Scientist: A tyrosine sits on a strand of this site, with isoleucines and arginines around it. The target is a cupin type-2 domain-containing protein: MKIVNKPWGKEIWIAYTKKYLGKLLIIKKGHRLSRQYHRIKDETLYCDTGKFIMEIGRKTITVKPGDSIRVKPNTIHRMWAKFSDVRIIETSTSHPNDRVRIEDDYKRR

The starting design is a 70-residue minibinder: GAAGDPEDDEEEIAQMEEYLEEMQEYLPKMKRRLRNAKSPEAARGLRRNLRQARENMREQREAYEEAKRQ

A model of the two together, with the target as the first chain:
């Protein structure tokens, strides 16, 4: 398993092939991820534990355990673990380097 | 929906339009952040993000116009 530490928590890469990518995202309470989109990546985020605020397009929704949200390419989105630590399962097409960040609370290159 | 479904095509066109509209609002903010960057390292990252955003907007506008012609 590949583990990638992030300012907001960590990612655990549970599957990675040329065709698909599976991750666990572990986000600590209080942290807000970057506002971003992917040029090609098509992904589905499943909320396993906790709940979080998601801005997606022009909508703002609360995502709860059991909810599943598809994020199509070129969909601007941002996740915020406002209420609790959050564990998310991400399944996607395999495009690990196609993100464009619009806003970021953390100083990252 | 299945690939080639007319309702999926309309949804894709609407998504392109929404992306372009949103990026028109975000571009000025990204430019301001670049102008106000506190270090060369921060400026470099912001400049890269801004360049990538502009390139993607051009590509999406071309795709949008092509899709409208179909």
């Amino acid at each position: 398993m590949k583990i990638v530490n992030k300012p907001w928590g960590k990612e655990i890469w549970i599957a990675y092939t040329k065709k698909y990518l599976g991750k666990l995202l572990i986000i600590k309470k209080g942290h807000r991820l970057s506002r971003q989109y992917h040029r090609i990546k098509d992904e589905t985020l499943y909320c396993d534990t906790g709940k979080f605020i998601m801005e997606i397009g022009r909508k703002t929704i609360t995502v709860k355990p059991g909810d599943s949200i598809r994020v199509k390419p070129n969909t601007i989105h941002r996740m915020w673990a406002k209420f609790s630590d959050v564990r998310i399962i991400e399944t996607s097409t395999s495009h690990p380097n196609d993100r464009v960040r619009i806003e970021d609370d953390y100083k990252r290159r | 929906g299945a690939a080639g479904d007319p309702e999926d095509d309309e949804e894709e066109i609407a998504q392109m339009e929404e992306y372009l509209e949103e990026m028109q609002e975000y571009l000025p903010k990204m430019k301001r952040r670049l102008r106000n960057a506190k270090s060369p390292e921060a400026a470099r990252g912001l400049r890269r993000n801004l360049r990538q955003a502009r390139e993607n907007m051009r590509e999406q506008r071309e795709a949008y116009e092509e899709a409208k012609r179909q």

How do they meet?

Colleague: The binder's first helix lies across target Ile76 and Ile102, its second reaches target Arg39 and Arg101, and both touch that tyrosine, Tyr37. The structures are modeled, and every statement about binding is a prediction drawn from them, with nothing measured.

Scientist: What happens with aspartate in place of binder Glu25, isoleucine in place of Glu41 and leucine in place of Asn56?

Colleague: Predicted affinity falls sharply, and the mutant has no reliable bound position. Glu25 normally pairs with target Arg58, and Glu41 rests against target Arg109. Leucine cannot reproduce Asn56's hydrogen bonds to target Arg39 and Asn74, though any of the three mutations could be responsible.

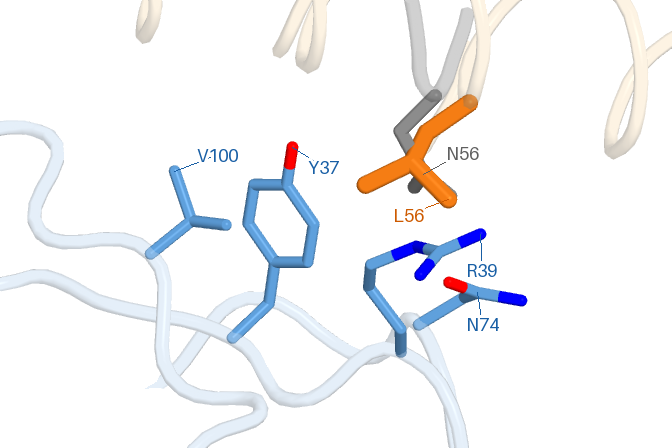
Leucine in place of Asn56 beside target Tyr37, Arg39 and Asn74, with the old side chain gray, the new one orange and target residues blue. Only one of the repeated predictions is pictured each time, with dashes for its possible hydrogen bonds; some don't hold up in repeat predictions, and the text doesn't count them.

Scientist: And histidine in place of Asn56, with arginine in place of Gln60?

Colleague: Predicted binding is improved, so this becomes the baseline, the design that further mutations build on. On the second helix, histidine hydrogen-bonds to target Tyr37 and lies against it and Arg39, while arginine keeps glutamine's contact with target Asn74. A polar ring may suit the tyrosine, but neither mutation is isolated.

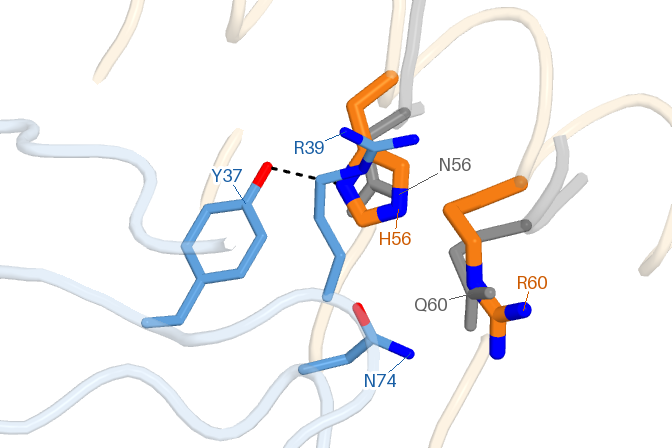
Histidine in place of Asn56 and arginine in place of Gln60, with target Tyr37, Arg39 and Asn74.

Scientist: What about serine in place of Tyr19 and glutamine in place of His56?

Colleague: Predicted binding is greatly reduced, with no convincing complex. Both original rings touch and hydrogen-bond to target Tyr37, so removing them together probably leaves it poorly covered.

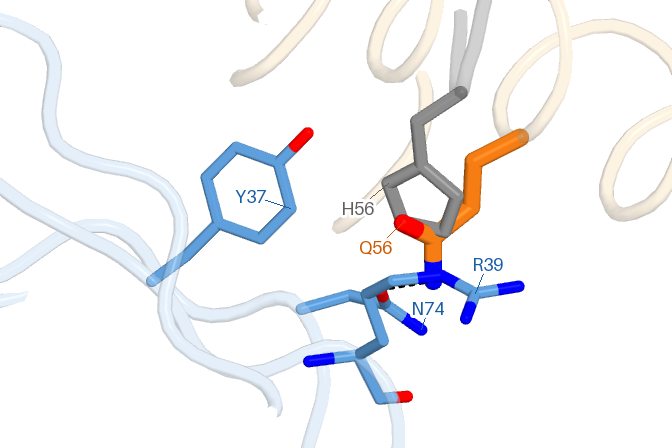
Glutamine in place of His56, with target Tyr37, Arg39 and Asn74.

Scientist: How does leucine in place of Glu22 fare?

Colleague: Predicted affinity rises, and the leucine is kept. This first-helix position touches target Gly57, Arg58 and Ile76 either way, but leucine presumably suits the isoleucine and the arginine's carbon stem better than a carboxylate does. Binder Glu18 and Tyr19 also gain contact with that patch.

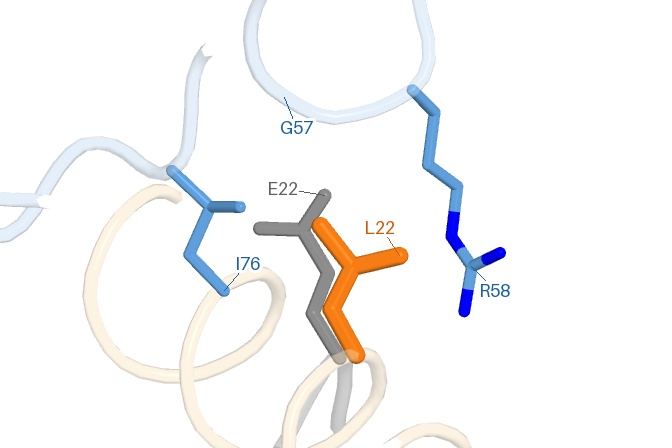
Leucine in place of Glu22, with target Gly57, Arg58 and Ile76.

Scientist: Suppose the mutant has leucine in place of Glu12, leucine in place of Glu18 and asparagine in place of Ala53.

Colleague: Predicted binding is improved, and all three join the baseline. Where alanine only grazes the target, Asn53 reaches from the second helix to lie against target Tyr37, hydrogen-bonding to it and to the backbone of Arg101. Leu18 rests on target Arg58, Leu12 has no lasting contact, and binder Glu59 loses its salt bridge to target Arg39. The new hydrogen bonds are a plausible source of the gain, though the mutations arrive together.

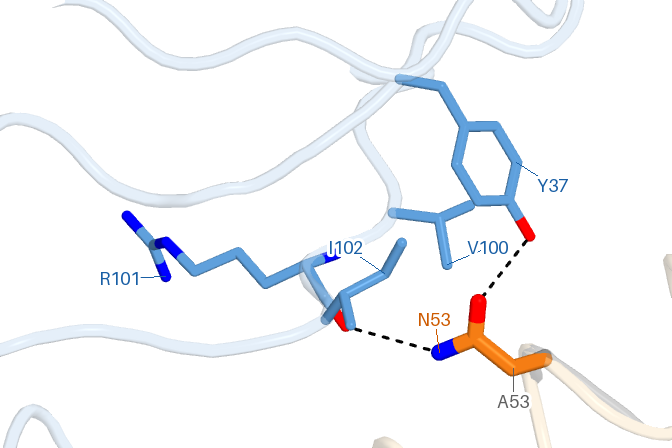
Asparagine in place of Ala53, with target Tyr37, Val100, Arg101 and Ile102.

Scientist: What of asparagine in place of Gln15 and alanine in place of Glu21?

Colleague: Predicted affinity falls. Gln15 only brushes target Lys72 in this baseline, whereas asparagine hydrogen-bonds to target Thr75 and the backbone of Pro73. Alanine gives up a salt bridge to target Arg58. Either mutation could carry the cost.

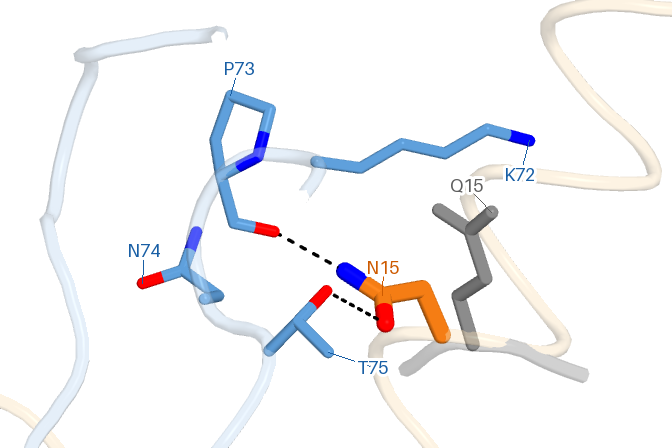
Asparagine in place of Gln15, with target Lys72, Pro73, Asn74 and Thr75.

Scientist: Take isoleucine in place of Leu22, alanine in place of Tyr26 and leucine in place of Arg33.

Colleague: Predicted affinity falls steeply, and the binder cannot be placed with confidence. Arg33 is marginal, but Leu22 and Tyr26 both cover target Ile76, and Tyr26 also meets target Ile102 and hydrogen-bonds to Arg35. Removing that ring while reshaping its neighbor likely disrupts the hydrophobic center.

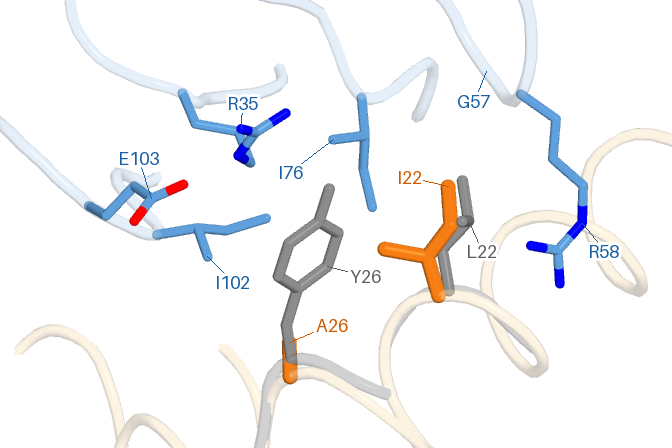
Isoleucine in place of Leu22 and alanine in place of Tyr26, overlaid on the baseline pose near target Arg35, Arg58, Ile76 and Ile102.

Scientist: And asparagine in place of Gln15 alone?

Colleague: Predicted binding is greatly reduced. Asparagine bonds to the backbone of target Asn74, and the binder shifts. Its Tyr19 loses the hydrogen bond to target Tyr37, and Leu22 leaves target Gly57 and Arg58, so one new bond seems to come at the expense of better contacts. Why the mutant that also has Ala21 suffers less is unclear.

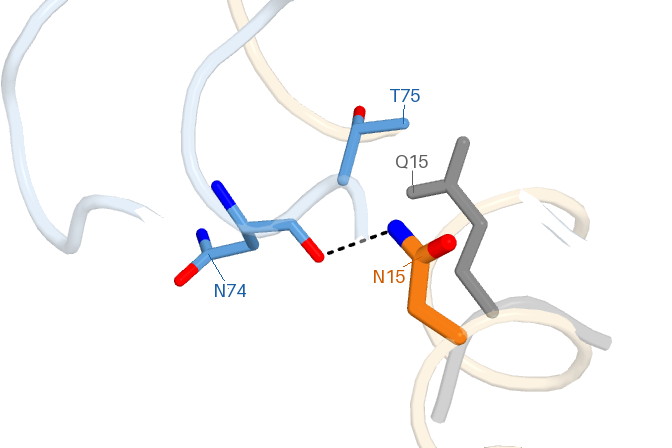
Asparagine in place of Gln15 near target Asn74 and Thr75, with the old binder overlaid on the new pose.

Scientist: What comes of aspartate in place of Glu21, phenylalanine in place of Glu25 and tyrosine in place of Arg33?

Colleague: A large fall in predicted affinity, with no dependable pose. Both glutamates form salt bridges to target Arg58, while Arg33 only skims target Glu103 and Asp104. Shortening one acid and removing the other may leave Arg58 without a charged partner.

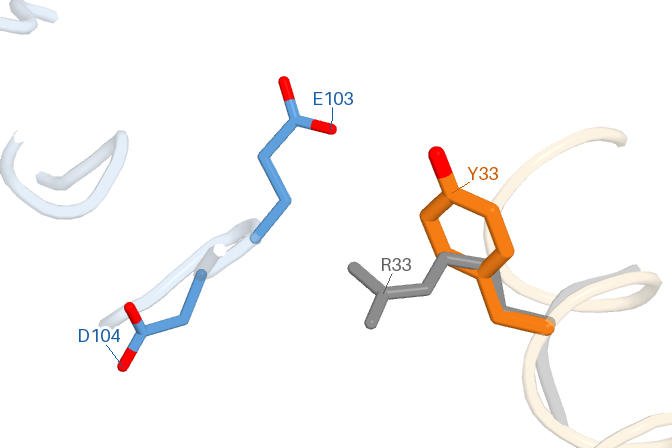
Tyrosine in place of Arg33, overlaid on the baseline pose near target Glu103 and Asp104.

Scientist: Consider tryptophan in place of Gln15, phenylalanine in place of Asn53 and threonine in place of Arg60.

Colleague: Predicted binding is much reduced, and the arrangement is uncertain. Phenylalanine cannot make Asn53's hydrogen bonds, threonine may fall short of target Asn74, and tryptophan may crowd the target's Lys72 loop. Their effects cannot be separated.

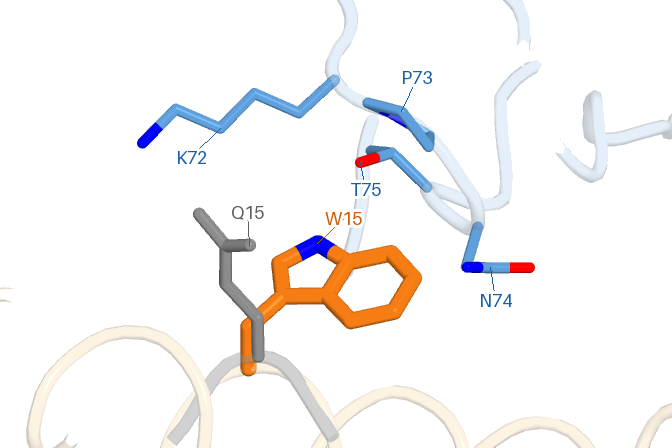
Tryptophan in place of Gln15, overlaid on the baseline pose near target Lys72 through Thr75.

Scientist: How about serine in place of Pro6?

Colleague: Predicted binding is essentially unchanged, and proline stays. This early in the first helix, neither residue has a lasting contact with the target.

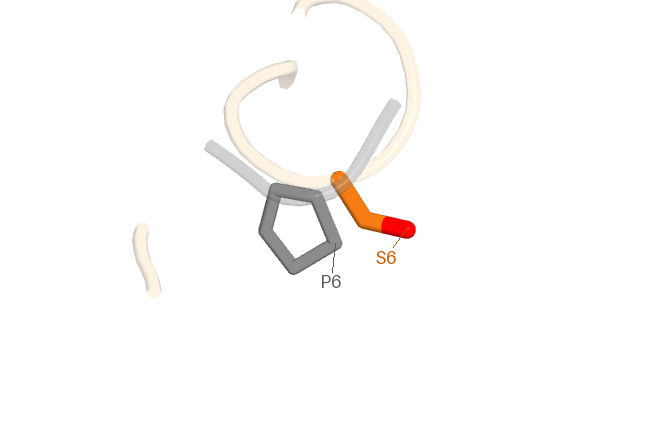
Serine in place of Pro6, with no target residue near enough to draw.

Scientist: And tryptophan in place of Tyr26?

Colleague: Predicted affinity falls sharply, leaving no trustworthy complex. Tyrosine fits against target Ile76 and Ile102 while hydrogen-bonding to Arg35. Tryptophan is bulkier and lacks the hydroxyl, so being aromatic is apparently not enough here.

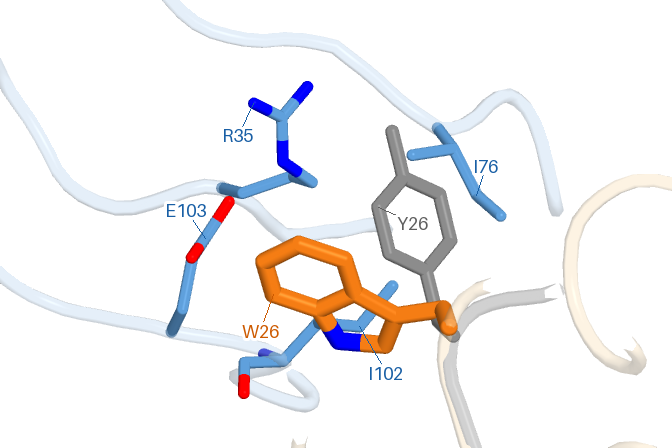
Tryptophan in place of Tyr26, overlaid on the baseline pose near target Arg35, Ile76 and Ile102.

Scientist: What about threonine in place of Asp8 and phenylalanine in place of Tyr19?

Colleague: Predicted affinity holds about level, and neither is adopted. Position 8 has no steady partner either way. Phenylalanine keeps the ring contacts with target Tyr37, Asn74 and Ile76 but loses the hydrogen bond to Tyr37, suggesting that this hydroxyl is dispensable.

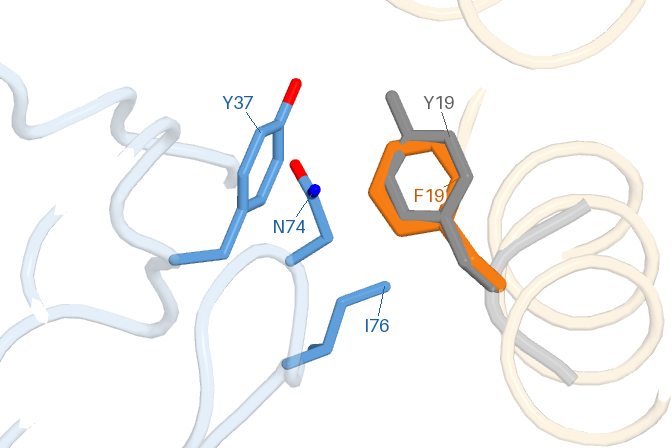
Phenylalanine in place of Tyr19, with target Tyr37, Asn74 and Ile76.

Scientist: And phenylalanine in place of Tyr19 with alanine in place of Asn53?

Colleague: Predicted binding is greatly reduced. Phenylalanine sits as before, but alanine hardly reaches target Tyr37 and loses the hydrogen bonds to it and the Arg101 backbone. Since the previous mutant tolerates Phe19, losing Asn53 is the likely cause, even though binder His56 regains a bond to Tyr37.

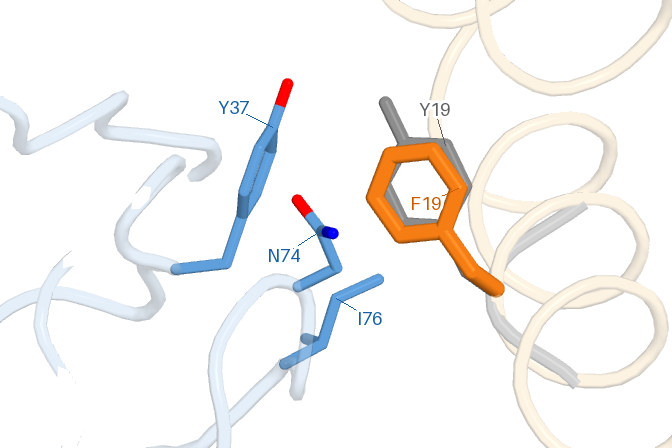
Phenylalanine in place of Tyr19 in this mutant, beside target Tyr37, Asn74 and Ile76.

Scientist: What follows from aspartate in place of Glu11, proline in place of Tyr19 and glutamate in place of Arg33?

Colleague: Predicted binding is roughly unchanged, so the baseline stands. Position 11 loses its salt bridge to target Lys72, position 33 stays peripheral, and proline touches only target Asn74. Binder Met23 moves from the target's isoleucines to Tyr37 and Asn74, perhaps filling in for the ring. Proline usually strains a helix, and the contacts do not fully explain this tolerance.

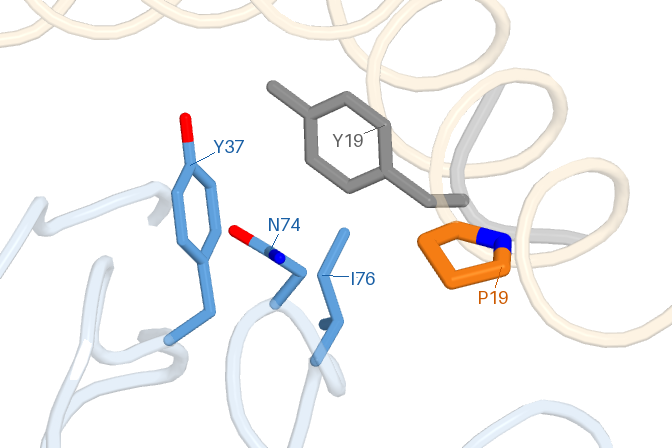
Proline in place of Tyr19, with target Tyr37, Asn74 and Ile76.

Scientist: Now aspartate in place of Glu11, glutamate in place of Tyr19 and proline in place of Tyr26?

Colleague: Predicted affinity falls a long way. Positions 11, 19 and 23 change contacts much as in the previous mutant. Pro26, however, keeps only target Ile102, losing Arg35 and Ile76, and binder Asn53 lets go of the target backbone. That points toward the loss of Tyr26, although a charge at position 19 may contribute.

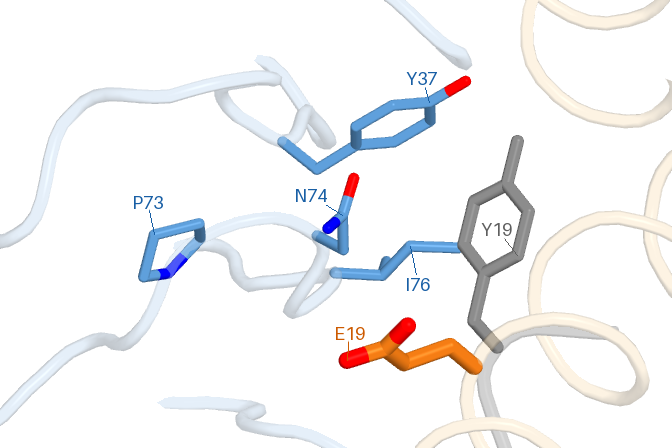
Glutamate in place of Tyr19, with target Tyr37, Pro73, Asn74 and Ile76.

Scientist: How does valine in place of Leu22 do?

Colleague: Predicted binding is severely reduced, and no clear pose emerges. Valine is shorter and less comfortable in a helix, so it probably cannot span target Gly57, Arg58 and Ile76 as leucine and glutamate do.

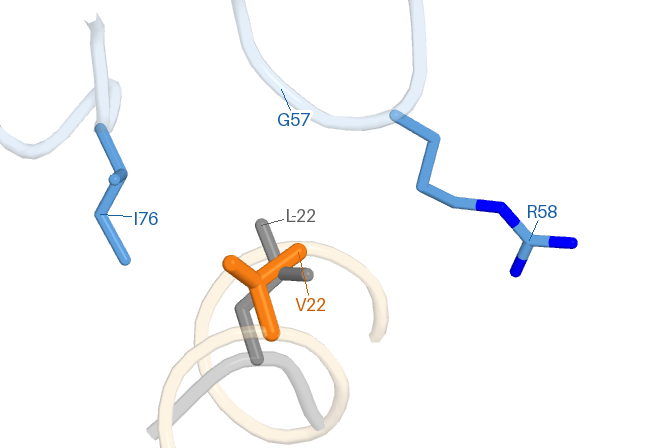
Valine in place of Leu22, with target Gly57, Arg58 and Ile76.

Scientist: And lysine in place of Glu25?

Colleague: Predicted affinity falls. The salt bridge to target Arg58 disappears, and binder Leu22 also loses touch with that arginine. The acid may hold Arg58 in position, whereas a positive charge would repel it.

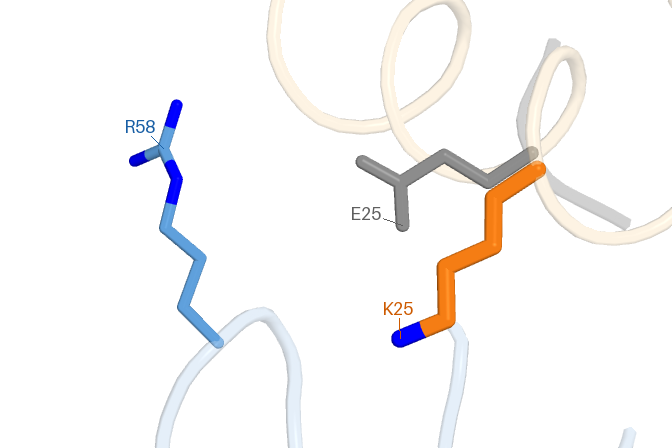
Lysine in place of Glu25, with target Arg58.

Scientist: Which design comes out best overall?

Colleague: The baseline carrying Leu12, Leu18, Leu22, Asn53, His56 and Arg60. Its interface is confidently modeled, and its predicted binding is far better than at the start: GAAGDPEDDEELIAQMELYLELMQEYLPKMKRRLRNAKSPEAARGLRRNLRQNREHMRERREAYEEAKRQ

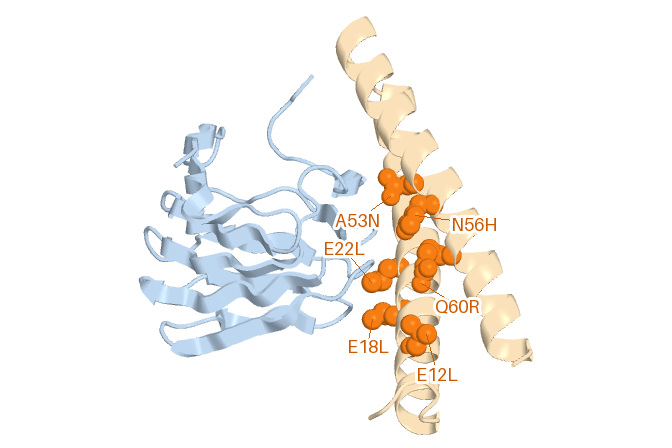
The final complex, with the target pale blue, the binder pale orange and side chains that differ from the start as orange spheres.

Scientist: So what does this target want from a binder?

Colleague: On the first helix, the predictions favor hydrophobic cover for target Ile76 and Ile102, with leucine at 22 and a tyrosine at 26 that also bonds to target Arg35. Met23 and Met30 share that surface but are untested. Target Arg58 is flanked by binder Leu18 and Leu22 and paired with Glu21 and Glu25. On the second helix, the predictions favor asparagine at 53, bridging target Tyr37 and the Arg101 backbone, along with the His56 and Arg60 pair.

Binder positions 6, 8 and 11 look permissive, and 19 accepts phenylalanine or proline in some combinations. The predictions argue against valine at 22, tryptophan or ring removal at 26, a positive charge at 25, a nonpolar residue at 53, and asparagine at 15, where extra hydrogen bonding accompanies weaker predicted binding.